Q: The target is the FolC bifunctional protein from Blattabacterium sp.: MVNKQLKKESYEKLHLVLGFVREKKVDKLLKHFPVESFYYFCQPNIDRKYSIYDLIILINKLFKNRDRINFYPSVIKAFLYAKSKASKNDLILISGSTFVVSEILLYYKNFFLTFE

The starting design is a 64-residue minibinder: METKKERRKKQLKEVEKGLKVVKKAQKLEDSDNEEVYLKLAKMGVRIRQTPDGPQITFPEPDDN

Folding the sequences together gives this model.
């Protein structure tokens, strides 16, 4: 699925910026992403968010090695941190929720409108 | 050779296309349909850092 598609792409390291809406089965969703990736968990800025506090509890149960796990309440801050860690041949994937993807796309829409 | 202005316009169009797709998909995110749920989890934006600036791609839904 997502894991199979990602294996066909060319990159050195994968950085996953992930946030979810409330009541998503996050443990089920995470099975579709490579376990050896760098994870940047966050929460979308909506009332329906899966809160970062609940997510920390869940992720600490699912991941024994947390060297590659990061938590940020803000989608944009999580993304900027991932960007600061990504090398030139790395891939950053923004996913988990359409609301997280929307926040990143709006960020870049403003970026491209205000810069030349 | 593509100018910086032309590249930025192309990236803006890709971002705006992605926003339209994502806003339609947001209604489906409330769905109990597990196939739609998994497709939403596969939806993502890919970002690569290039010497010419960020490259942003919004992939088409795949067949897997």
């Amino acid at each position: 699925m997502v894991n199979k598609q990602l294996k066909k792409e060319s990159y050195e390291k994968l950085h996953l910026v992930l946030g979810f809406v409330r009541e998503k089965k996050v443990d089920k969703l995470l099975k579709h992403f490579p376990v050896e990736s760098f994870y940047y968990f966050c929460q979308p800025n909506i009332d329906r968010k899966y809160s970062i506090y609940d997510l920390i509890i869940l992720i600490n149960k699912l991941f024994k090695n947390r060297d590659r796990i990061n938590f940020y309440p803000s989608v944009i801050k999580a993304f900027l941190y991932a960007k600061s860690k990504a090398s030139k041949n790395d891939l950053i994937l923004i996913s988990g929720s359409t609301f997280v993807v929307s926040e990143i796309l709006l960020y870049y829409k403003n970026f491209f409108l205000t810069f030349e | 050779m593509e100018t910086k202005k032309e590249r930025r316009k192309k990236q803006l169009k890709e971002v705006e296309k992605g926003l339209k797709v994502v806003k339609k998909a947001q209604k489906l995110e409330d769905s109990d349909n597990e196939e739609v749920y998994l497709k939403l989890a596969k939806m993502g934006v890919r970002i690569r850092q290039t010497p010419d600036g960020p490259q942003i791609t919004f992939p088409e839904p795949d067949d897997n």

Where do they meet?

A: The binder's first helix lies along the target helix running from Thr98 to Leu113. Its second helix sits near target Lys24 and Leu29, and its first strand pairs with target Ile92 and Ile94. All structures and binding effects here are model predictions, so experiments might disagree.

Q: Binder Leu12 touches target Lys109, Phe112 and Leu113, Leu38 grazes Met1 and His32, and Arg48 contacts Ser10 and Leu91. Would L12F+L38M+R48A bind better or worse?

A: Worse, by prediction, so the start stays. Phe12 keeps the same partners and Met38 packs against target Leu29 and His32, but Ala48 loses the hydrogen bond to Ser10's backbone, one possible cause.

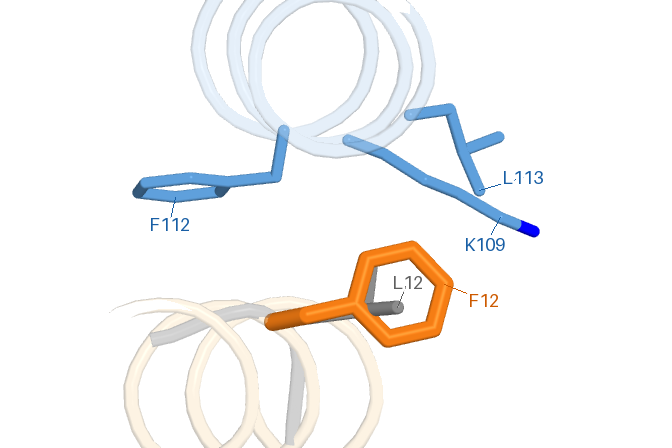
L12F beside target Lys109, Phe112 and Leu113, with the old side chain gray, the new orange and target residues blue. The close-ups each come from a single predicted structure, whose polar contacts are dashed; the description keeps to bonds found in a majority of the models.

Q: Ala41, in the binder's second helix, makes a backbone hydrogen bond to target Ser95. Is A41L enhancing, neutral or detrimental?

A: Strongly enhancing in the model, and it becomes the current lead. Leucine keeps that bond and reaches target Leu29, Phe33 and Gly96, probably filling a hydrophobic hollow too deep for alanine.

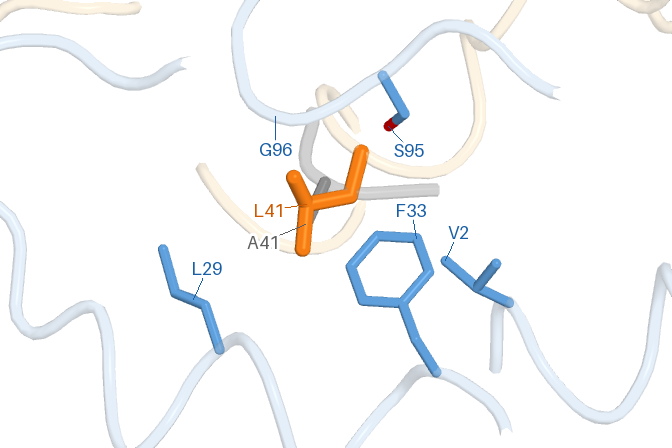
A41L with target Leu29, Phe33, Ser95 and Gly96.

Q: Binder Gln11 rests against target Phe112. Which way does affinity move with Q11L?

A: Sharply downward, as computed. Leucine still touches Phe112, but binder Arg8 loses target Phe115, and binder Gln26 its bond to Thr98. Glutamine may help position the first helix.

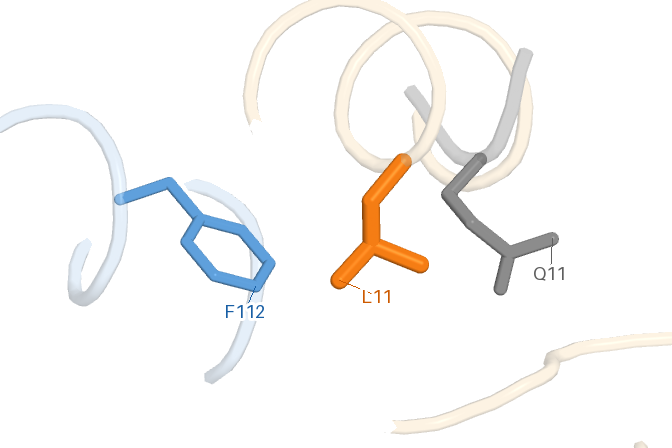
Q11L beside target Phe112.

Q: Binder Gln26 hydrogen-bonds to target Thr98 and Ser102, Lys42 contacts Met1 and Gln5, Arg46 salt-bridges Glu9, and Pro54 touches Tyr108 and Phe111. Does Q26S+K42I+R46V+P54H reduce affinity?

A: Yes, the predicted drop is large. Those polar links go, and His54 only skims target Lys83 and Tyr108. Losing proline's fit against the aromatic rings may matter, but no mutation is isolated.

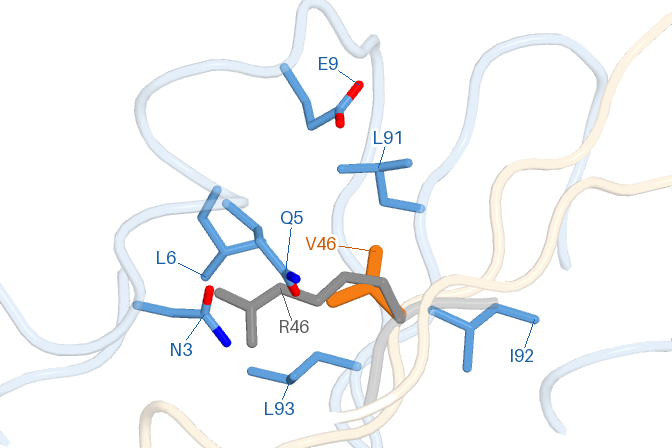
R46V near target Gln5, Glu9, Leu91 and Leu93.

Q: Binder Lys42 touches target Met1 and has a backbone hydrogen bond to Gln5. What does K42M do to affinity?

A: It reduces predicted affinity. Methionine touches target Val2 and Gln5 without that bond, and binder Gln26 and Glu29 each lose a hydrogen bond too, suggesting a shift in this lead's seating.

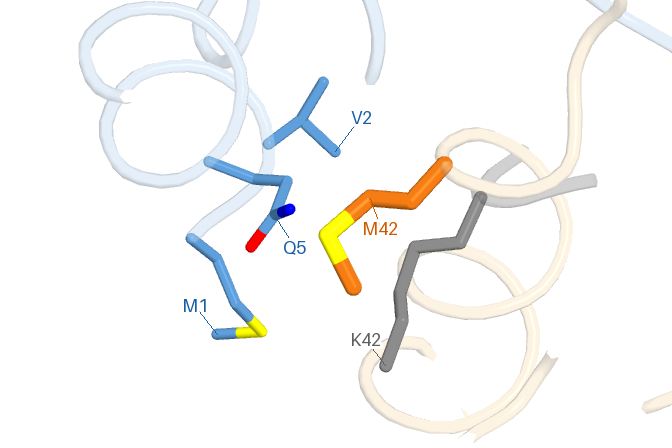
K42M beside target Met1, Val2 and Gln5.

Q: Binder Asp30 salt-bridges target Arg48, Tyr37 contacts Lys24, Leu29 and Gly96, Gln49 bonds to Lys83 and Ala86, and Ile56 touches Tyr108 and Phe112. Would D30G+Y37Q+Q49F+I56V bind better or worse?

A: Better, the model predicts, and all four carry forward. Gln37 hydrogen-bonds to target Lys24, Phe49 lies against Lys83, and Val56 keeps its aromatic partners. With the salt bridge and several hydrogen bonds gone, the contacts don't readily explain the gain.

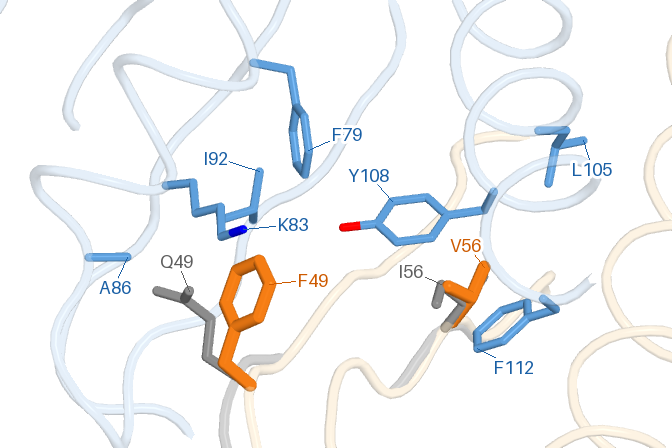
Q49F and I56V near target Lys83, Tyr108 and Phe112.

Q: Met43, in a binder loop, brushes target Thr98 and Val101. How would you classify M43I?

A: Neutral by prediction, so it isn't kept. Isoleucine packs against Thr98, but contacts elsewhere come and go, perhaps cancelling out.

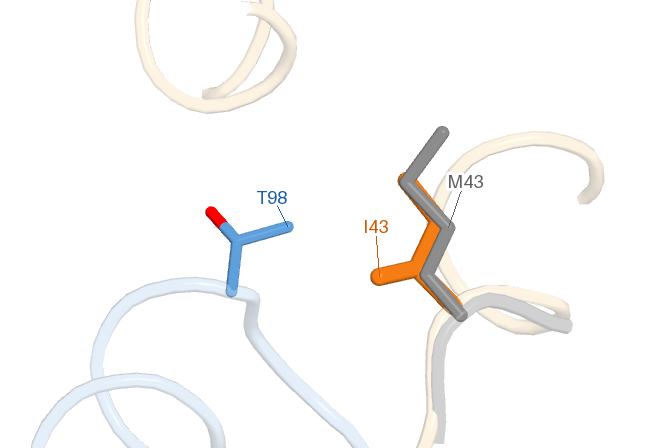
M43I beside target Thr98.

Q: Binder Pro59 grazes target Gln5, and Glu60 has no lasting partner. With Met43 as before, which way does M43I+P59S+E60S move affinity?

A: Upward in the model, giving a new current lead. Ile43 touches target Thr98 and Val101 and makes a backbone bond to Ser95, while binder Phe58 reaches Leu105. Neither serine holds the target, but since M43I alone is neutral, they may help indirectly by relaxing the chain.

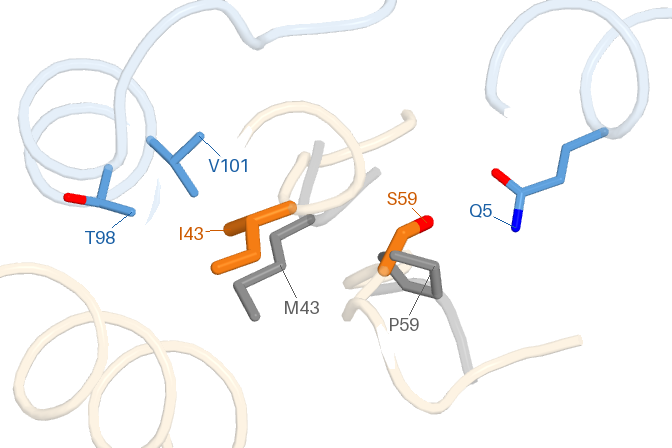
M43I and P59S with target Gln5, Thr98 and Val101.

Q: Binder Asp32 has no partner, Glu34 skims target Lys28, Leu38 touches His32, and Ile43 contacts Ser95, Thr98 and Val101. Does D32F+E34K+L38H+I43A reduce affinity?

A: Yes, severely, by prediction. The model finds no reliable binding arrangement, so contacts can't identify the cause.

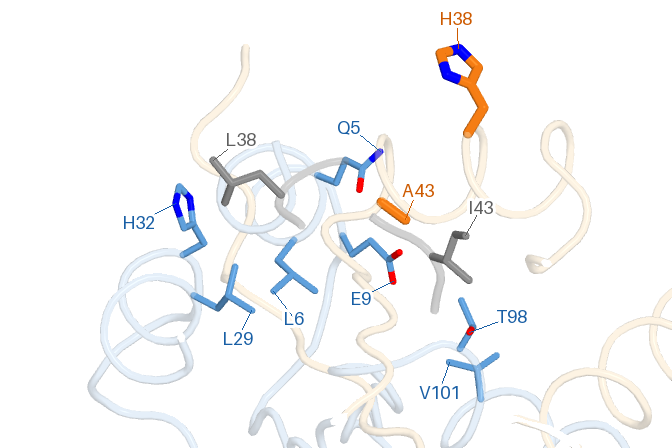
I43A and L38H, laid onto the earlier design's pose, near target Leu29, His32, Thr98 and Val101.

Q: Binder Lys4 has no partner, Lys42 now touches only target Met1, and Arg46 contacts Glu9 and Leu91. What does K4P+K42M+R46A do?

A: It leaves predicted affinity about the same, and the lead stands. Pro4 stays off the target and Ala46 still touches Leu91, so the lost Glu9 salt bridge seems dispensable.

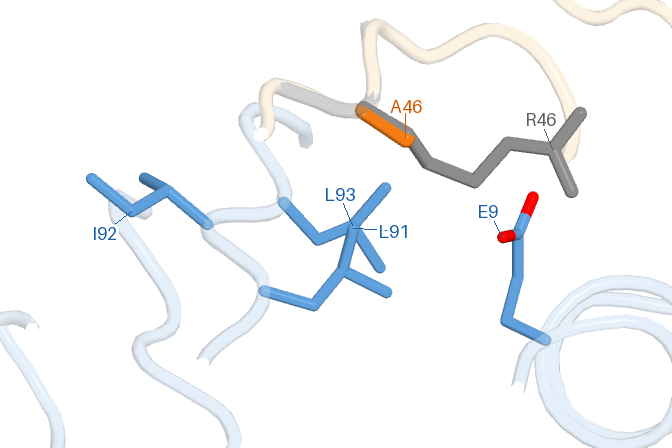
R46A with target Glu9, Leu91, Ile92 and Leu93.

Q: Would K42M alone, replacing that lysine against target Met1, bind better or worse than the current lead?

A: Neither; the prediction is about the same. Methionine keeps the Met1 contact. Unlike the earlier lead, this one has no bond from position 42 to target Gln5 to lose, which may explain the difference.

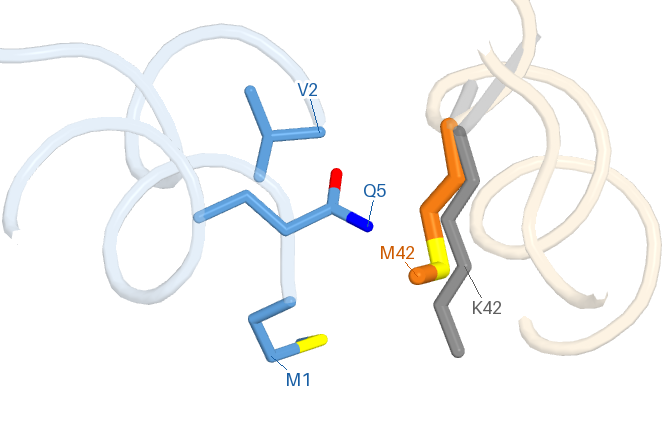
K42M near target Met1, Val2 and Gln5.

Q: Binder Gln37 touches target Lys24, Gly44 grazes Ile94 and Val101, Arg46 salt-bridges Glu9, and Asn64 brushes Gln5. How would you classify Q37E+G44P+R46Q+N64G?

A: Strongly detrimental, as modelled, despite a salt bridge from Glu37 to target Lys24. Pro44 touches Leu93, while binder Ile43 loses Ser95 and Val101. Proline, rigid and lacking a backbone NH, may distort the strand's start, though it isn't isolated.

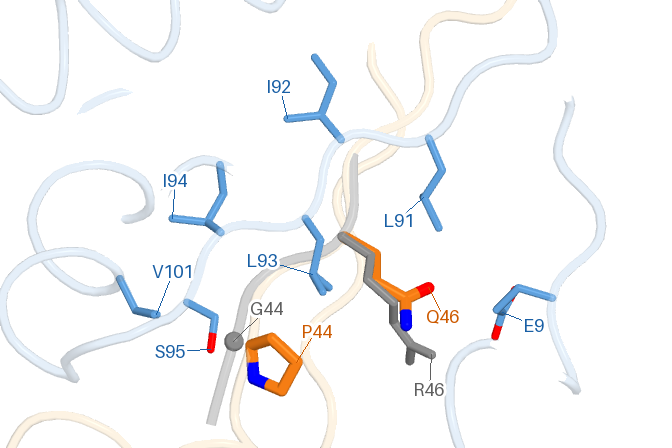
R46Q and G44P near target Glu9, Leu91, Leu93 and Ser95.

Q: Binder Leu12 touches target Lys109, Phe112 and Leu113, Ala25 grazes Thr98, Ile43 touches Thr98 and Val101, and Arg48 bonds to Glu9 and Ser10. Which way does L12M+A25H+I43H+R48Y move affinity?

A: Steeply downward, by prediction. Met12 loses target Phe112 and Leu113, and His43 loses Val101. Tyr48 packs against Tyr11, Asn89, Asp90 and Leu91 but gives up arginine's polar bonds. Any of these losses could contribute.

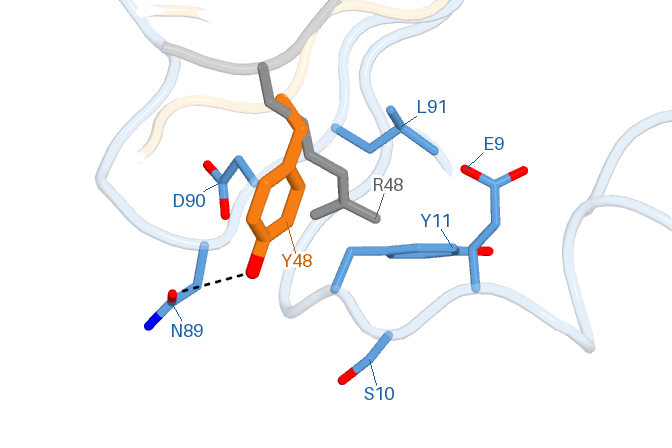
R48Y among target Glu9, Ser10, Tyr11, Asn89, Asp90 and Leu91.

Q: Binder Ala25 skims target Thr98, Gln26 bonds to its backbone, Lys42 touches Met1, and Val45 contacts Ile94 and Leu105. Does A25S+Q26E+K42E+V45A reduce affinity?

A: No, predicted affinity holds, and the lead stays. Glu26 loses target Thr98 and Ala45 loses Leu105, but the backbone pairing with Ile94 survives. A new hydrogen bond from Glu42 to Met1's backbone may compensate.

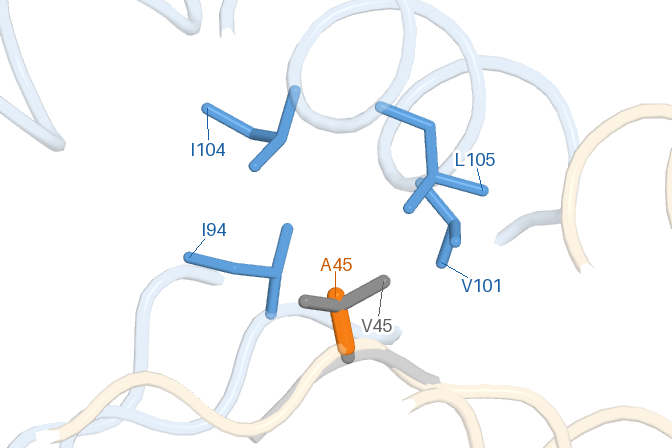
V45A with target Ile94, Val101, Ile104 and Leu105.

Q: Binder Arg46 salt-bridges target Glu9 and touches Leu91. What does R46A alone do?

A: It leaves computed affinity alone. Alanine retains Leu91, and binder Arg48 also pairs with Glu9, perhaps making this bridge redundant.

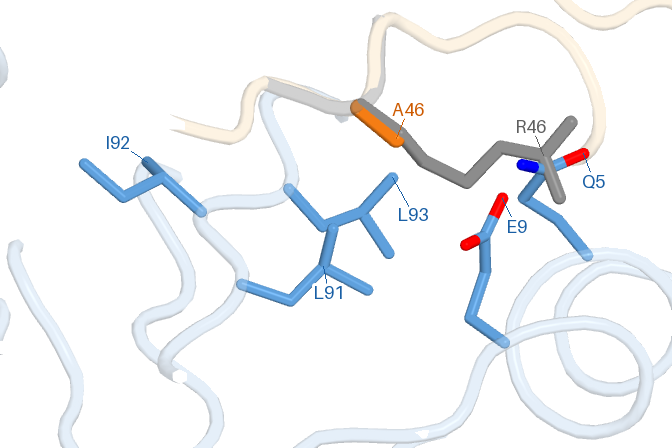
R46A near target Glu9, Leu91 and Leu93.

Q: Binder Lys42 touches target Met1, Gly44 grazes Ile94 and Val101, and Arg46 contacts Glu9 and Leu91. Would K42M+G44T+R46A bind better or worse?

A: Neither, by prediction. Thr44 hydrogen-bonds to target Gln5 and touches Leu93, perhaps offsetting binder Ile43's loss of Ser95 and Val101. Position 44 apparently has room for a side chain.

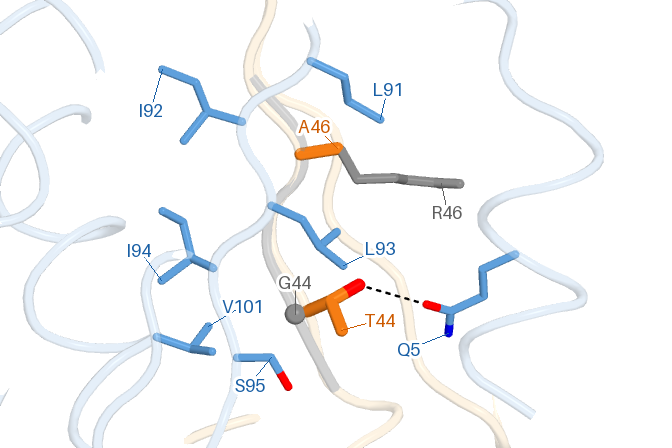
R46A and G44T near target Gln5, Leu91 and Leu93.

Q: Binder Gln11 still rests on target Phe112. How would you classify Q11L in the current lead?

A: Detrimental in the model. Leucine keeps Phe112, but binder Arg8 loses its hydrogen bonds to the backbone of target Phe112 and Phe115. Again, glutamine seems to support Arg8's hold.

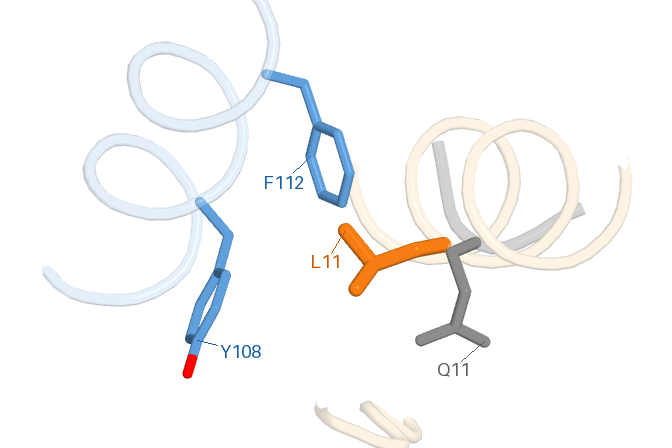
Q11L with target Tyr108 and Phe112.

Q: Which design is best overall?

A: The one carrying D30G+Y37Q+A41L+M43I+Q49F+I56V+P59S+E60S, predicted to bind far better than the start, with a confidently modelled interface: METKKERRKKQLKEVEKGLKVVKKAQKLEGSDNEEVQLKLLKIGVRIRFTPDGPQVTFSSPDDN

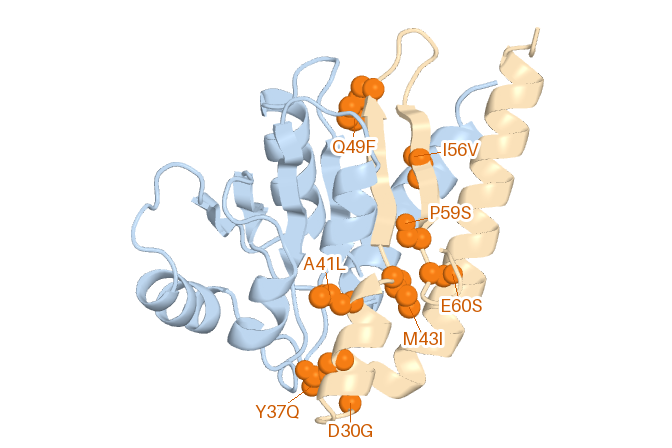
The final complex, target pale blue and binder pale orange, with side chains that differ from the start as orange spheres.

Q: What does this target want from a binder?

A: The predictions most clearly favor leucine at binder position 41, against target Leu29 and Phe33, and glutamine over leucine at 11, apparently supporting Arg8. The best design also lays hydrophobic Leu12, Val15, Leu19 and Val22 along the target helix, offers polar Gln26 and Glu29 to target Thr98, and pairs Val45 and Ile47 with the target strand. Its Pro54 and Val56 meet target Tyr108 and Phe112. Isoleucine at 43 is favored in company with serines at 59 and 60.

Binder positions 42 and 46 tolerate change in this design. Replacing Leu12, Arg48 or Pro54, or putting proline at 44, looks risky, though that evidence comes only from combined mutations. Extra hydrophobicity is no general recipe: the predictions reward it where it appears to fill space, and penalize it where nearby hydrogen bonds are lost.